Biochemist: A proline in a loop beside several strands marks this site on the DUF6898 domain-containing protein from a Rhodospirillales bacterium.

The target is: MEYKNVKLRKVYFEFHQVGRARKCVAIDPITGREITMVCAPGYSVSALKKMAARKLAYVIWKDREKRRQT

The starting nanobody is: QVQLVESGGGSVQAGGSLRLSCAASGYTSRIIWLGWFRQAPGKEREGVAALIVKILEPYYADSVKGRFTVSLDNAKNTVYLQMNSLKPEDTALYYCAAKVRLSISGGYFTTKTYWGQGTQVTVSA

Structure prediction before any mutation:
């Protein structure tokens, strides 16, 4: 997938309890672009971080594709 | 609301230095991220240098590592960009940006981005 070519050197993570949901926030620190992901139960912190980082990479790739088409 | 005012731009010869300032005012205690972007004519705006405010950790684009330094003076609510060893390709309009986390009901939050108007940096060969 083309968004796998988005390389994130460092990602800043936060974990929040929001009501009954646990959420992971991943931030690309150079641009401040962020995503929020619902934390599925049963996953390790390391696995959740990898999942959130993939979502962040996809969003950054999508933003770049939008700019190319305009 | 947060207002951002950049200053310190100008013209220099290659190899020179400039220091940009960005003074923040308003609800500055809710800023989570402060950064610098630049845009040269005909190019996309790109991130240059930034801080995660909670941990005061700096991050740099590869093109500026070792030459640029970002820092924050919390007492003055001012973020700085020290630019050394400037090159003609650093010529651009430089923008300060802040991301503010706003709480909404139920422990949810949203993030809003504020931009300065920009300050011009011109580096001649």

Structural biologist: Structures and binding effects here are all computed, not measured. Numbering runs sequentially along each chain, not by an antibody scheme, and every replacement is in the nanobody.

Biochemist: What happens with Ala50 to Arg and Gly106 to Tyr?

Structural biologist: The predicted effect is strongly negative. Ala50 in CDR2 rests against target Ile30, while Gly106 in CDR3 grazes target Val18. Bulky side chains may not fit, but the mutant has no reliable pose to show it.

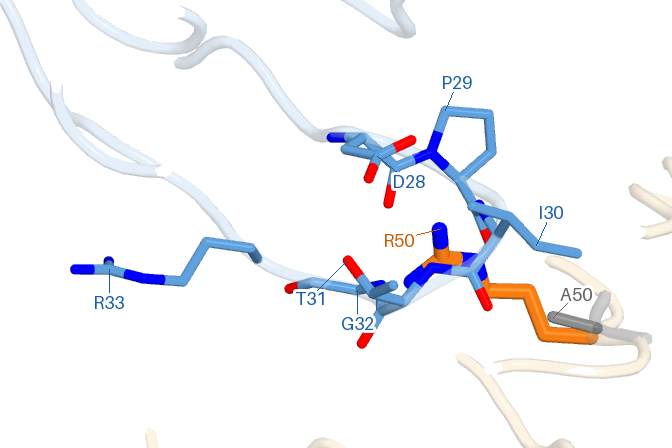
Ala50 to Arg is overlaid on the earlier pose near target Pro29 and Ile30, with the old side chain gray, the new orange and the target blue. The close-ups each come from a single predicted structure, whose polar contacts are dashed; a bond that most other predictions lack is treated as absent in the text.

Biochemist: And Ala50 to Gln with Phe109 to Thr?

Structural biologist: Again a strongly negative prediction, with the placement uncertain. Phe109 in CDR3 covers target His16 and Val25. Threonine probably covers less of those strands, and glutamine may crowd the target's loop.

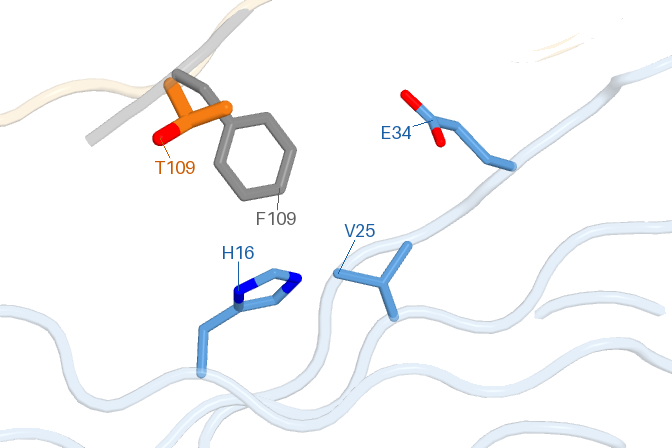
Phe109 to Thr is overlaid on the earlier pose by target His16 and Val25.

Biochemist: Tyr59 to Phe and Tyr108 to Ser?

Structural biologist: The predicted effect is large and negative. Tyr59 in CDR2 lies against target Lys10 and Pro29, and Tyr108 in CDR3 against target Val18 and Lys23. One loses a hydroxyl and the other a ring; the new contacts are unclear.

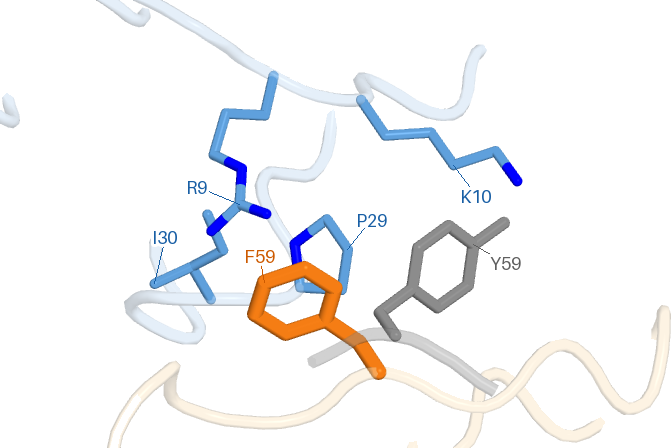
Tyr59 to Phe appears beside target Lys10 and Pro29.

Biochemist: What about Ile52 to Thr, Tyr59 to Met and Gly107 to Tyr?

Structural biologist: Sharply negative in the prediction, with no dependable pose. Ile52 in CDR2 meets target Tyr12 and Pro29, rings that may suit polar threonine less. Gly107 only brushes target Val18, so tyrosine might instead disturb CDR3's shape.

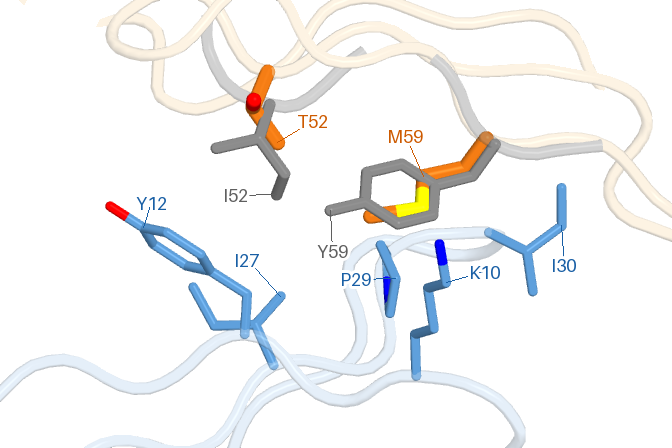
Tyr59 to Met and Ile52 to Thr are overlaid on the earlier pose near target Tyr12 and Pro29.

Biochemist: Tyr59 to Trp with Phe109 to Met?

Structural biologist: That pair has a strongly negative predicted effect and cannot be placed reliably. Tryptophan could crowd target Lys10 and Pro29, while methionine offers target His16 no flat ring.

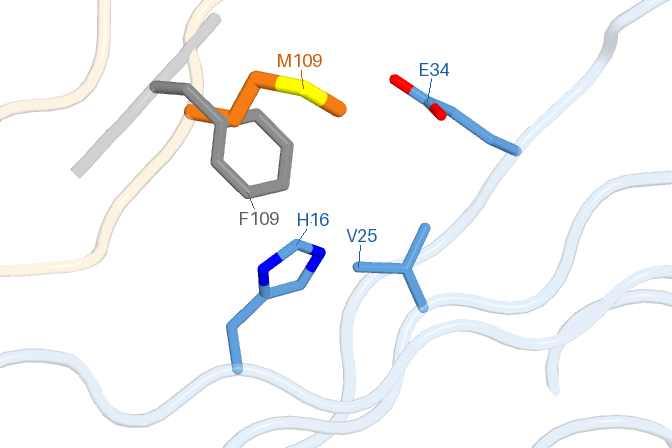
Phe109 to Met is overlaid on the earlier pose beside target His16 and Val25.

Biochemist: How do Trp33 to Ile and Lys99 to Asn fare?

Structural biologist: The prediction is heavily negative. Trp33 in CDR1 donates a hydrogen bond to the backbone of target Pro29 and, like Lys99 in CDR3, touches target Gly32. The new arrangement is uncertain, but isoleucine's side chain cannot make that bond.

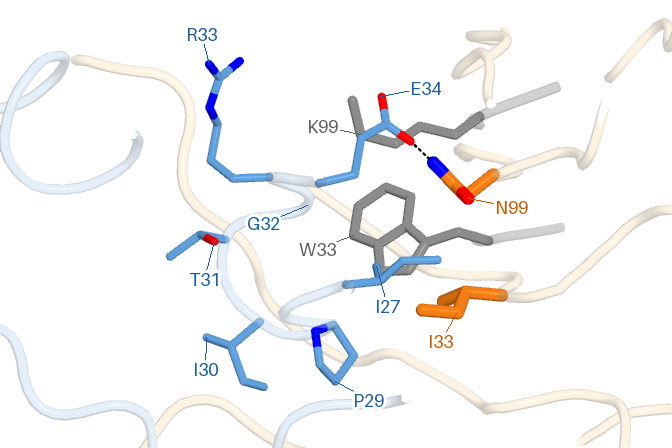
Trp33 to Ile and Lys99 to Asn appear near target Pro29 and Gly32.

Biochemist: Gly107 to Lys, Tyr108 to Ser and Thr111 to Asp?

Structural biologist: The predicted effect is negative, though less severe. Thr111 in CDR3 hydrogen-bonds to target Glu34, which aspartate would probably repel. No trustworthy pose confirms this.

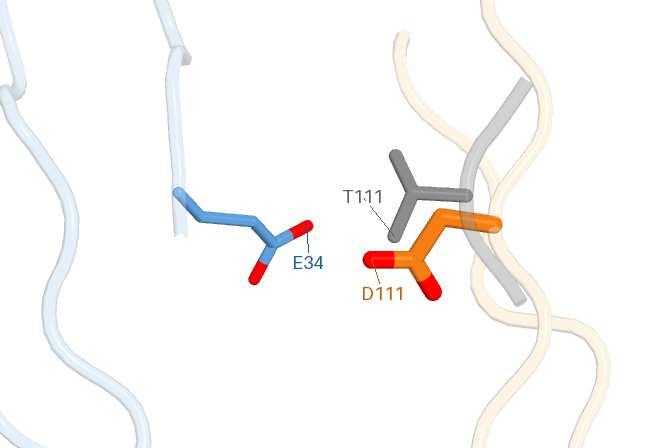
Thr111 to Asp is shown with target Glu34.

Biochemist: And Ile55 to Phe, Arg101 to His and Phe109 to Leu?

Structural biologist: A large negative effect is predicted, with the contacts unresolved. Ile55 in CDR2 touches target Tyr12, and Arg101 in CDR3 forms salt bridges with target Glu14 and Glu34. Mostly neutral histidine probably loses those, and leucine removes the ring over target His16.

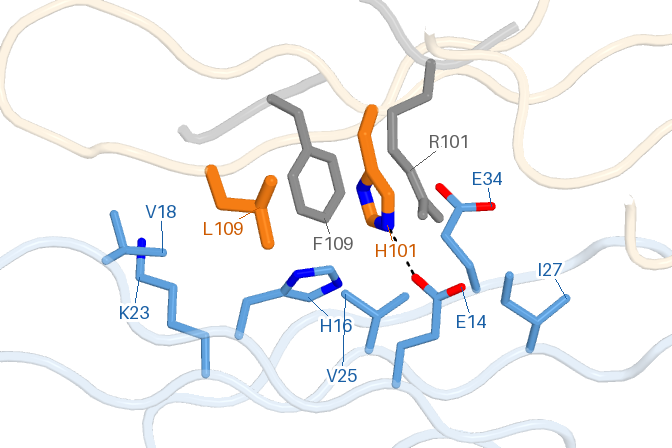
Phe109 to Leu and Arg101 to His appear with target Glu14, His16 and Glu34.

Biochemist: What about Trp33 to Tyr with Tyr59 to Thr?

Structural biologist: The predicted effect is positive, making this the best design so far. Tyr33 keeps the hydrogen bond to target Pro29 and trades contact with target Thr31 for packing against that proline. Thr59 retains target Lys10 and Pro29 and adds Ile30. Nanobody Pro58 and Lys99 gain hydrogen bonds to the target backbone, Ala50 shifts to the proline, and Ile52 leaves it. Smaller side chains may let the surfaces settle together, though neither replacement is isolated.

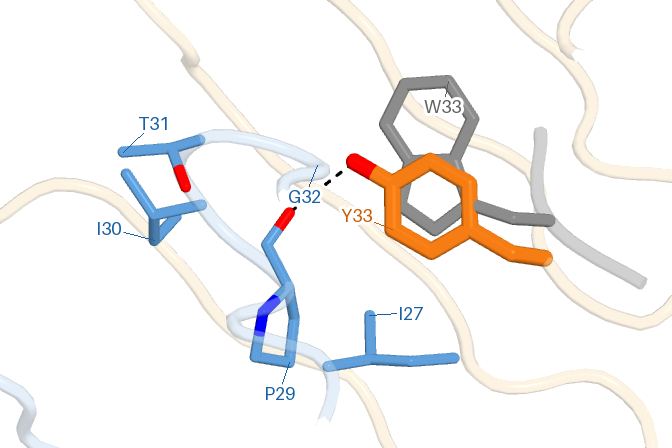
Trp33 to Tyr is shown with target Pro29 and Gly32.

Biochemist: Building on that, Tyr33 to Glu, Ile55 to Asn and Tyr108 to Arg?

Structural biologist: The computed effect is strongly negative, leaving no clear pose. The old residues contact target Pro29, Tyr12 and Val18, largely nonpolar surfaces that probably suit these polar replacements poorly. Glutamate also lacks tyrosine's hydrogen-bond donor.

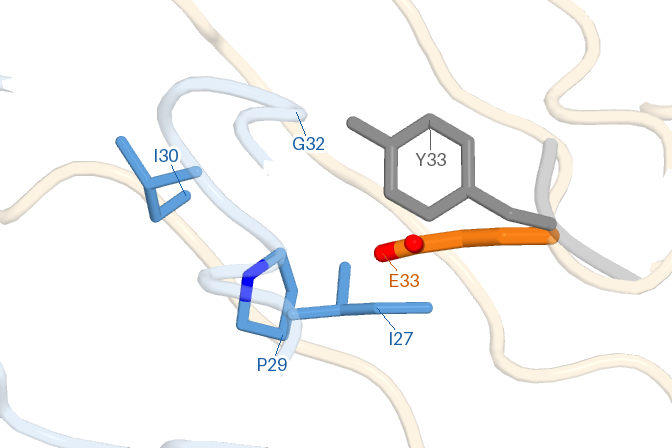
Tyr33 to Glu is overlaid on the earlier pose near target Pro29.

Biochemist: Lys99 to Leu and Leu102 to Phe?

Structural biologist: Together they give a strongly negative prediction. Leucine cannot keep Lys99's hydrogen bond to target Gly32 or salt bridge with target Glu34. Leu102 has no steady target contact, but phenylalanine might reshape CDR3. With the pose uncertain, the cause stays open.

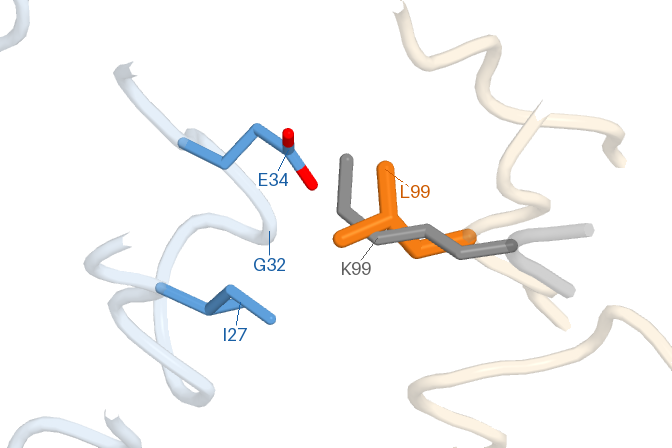
Lys99 to Leu appears among target Ile27, Gly32 and Glu34.

Biochemist: Ile32 to Glu, Ile55 to Val and Pro58 to Glu?

Structural biologist: The predicted effect is steeply negative, and the placement doubtful. Ile32 in CDR1 skims target Ile27, where a charge may be unwelcome. Shortening Ile55 beside target Tyr12, or loosening CDR2 where Pro58 bonds to target Lys10, could also contribute.

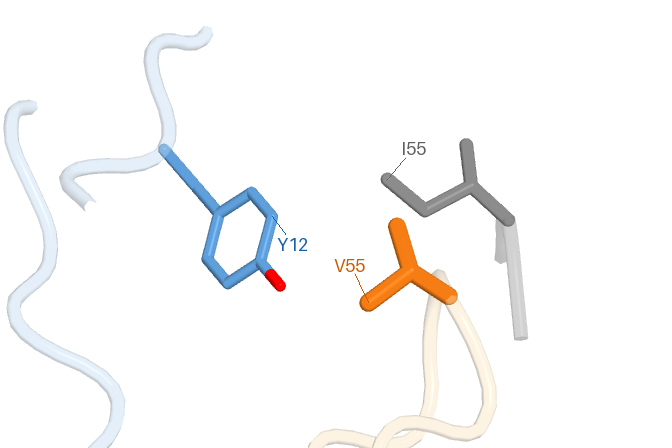
Ile55 to Val is shown beside target Tyr12.

Biochemist: How about Ile52 to Ala and Pro58 to Arg?

Structural biologist: Also predicted to be strongly negative, without a reliable pose. Alanine probably gives up packing against target Tyr12, and arginine brings positive charge near target Lys10.

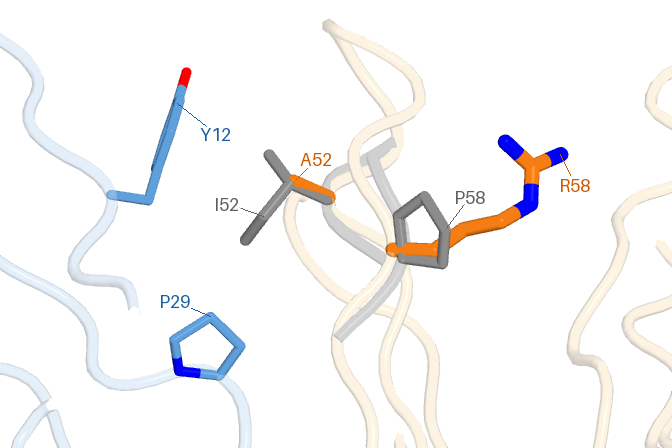
Ile52 to Ala and Pro58 to Arg are overlaid on the earlier pose near target Tyr12 and Pro29.

Biochemist: Ala50 to Val with Phe109 to His?

Structural biologist: The modelled effect is very negative, and the new contacts are unclear. Even valine may be too large against target Pro29, while histidine is more polar than phenylalanine over target Val25.

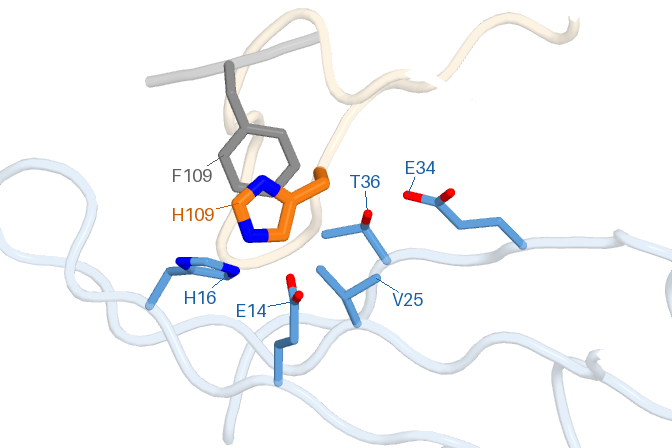
Phe109 to His is overlaid on the earlier pose by target His16 and Val25.

Biochemist: Tyr108 to Gly and Thr111 to Ile?

Structural biologist: This mutant has a positive predicted effect and becomes the best design so far. Gly108 only grazes target Val18, so the ring seems dispensable here. Ile111 loses the hydrogen bond to target Glu34 but still lies against it. Nanobody Ile32 and Tyr33 now press on target Ile27, and framework Phe37 on target Gly32, which may outweigh the losses.

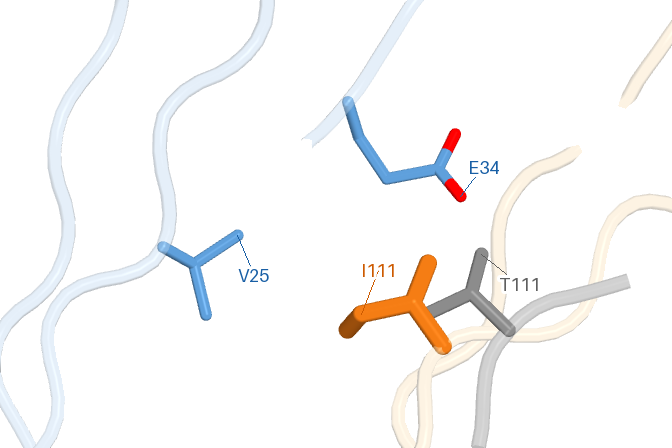
Thr111 to Ile appears with target Val25 and Glu34.

Biochemist: And Ile55 to Thr, Pro58 to Thr and Lys99 to Leu?

Structural biologist: The prediction is positive, so all three are kept. Thr55 eases off target Tyr12, and Thr58 preserves the backbone hydrogen bond to target Lys10. Leu99 gives up lysine's polar bonds but packs against target Ile27 and Glu34. Leucine thus appears acceptable here; its earlier result may reflect Phe102 or the different background.

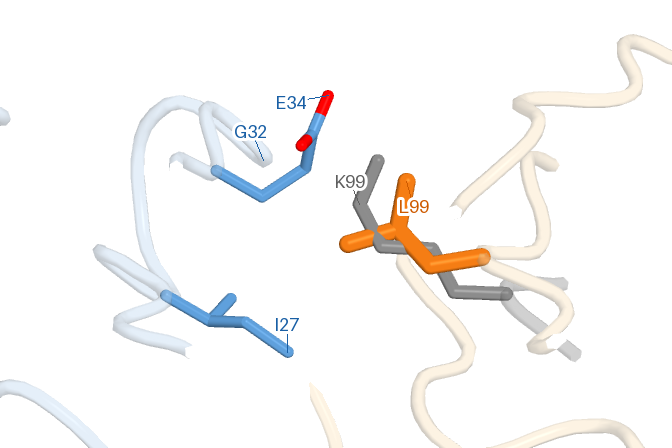
Lys99 to Leu is shown with target Ile27, Gly32 and Glu34.

Biochemist: Which design is best overall?

Structural biologist: That one, predicted to be far better than the start, with a confidently modelled interface: QVQLVESGGGSVQAGGSLRLSCAASGYTSRIIYLGWFRQAPGKEREGVAALIVKTLETTYADSVKGRFTVSLDNAKNTVYLQMNSLKPEDTALYYCAALVRLSISGGGFTIKTYWGQGTQVTVSA

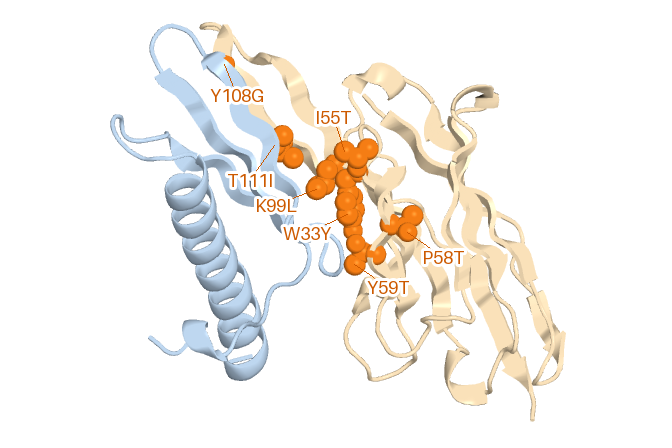
The final complex shows the target pale blue, the binder pale orange and side chains changed from the start as orange spheres.

Biochemist: So what does this target want?

Structural biologist: The predictions favor a close fit around the target's Pro29 loop: an aromatic hydrogen-bond donor at nanobody position 33, with small residues at 50 and 59. On the strands they favor hydrophobic cover, with Ile32 and Leu99 on target Ile27, Ile52 on target Tyr12, and Phe109 and Ile111 around target Val25. Nanobody Glu44, Glu57 and Asp62 supply acidic partners for target Arg67, Lys10 and Arg9, respectively.

They disfavor mutants that enlarge Ala50, shrink Ile52, replace Phe109 or put charge against nonpolar patches. Since replacements always come in groups, each single-position preference remains an inference.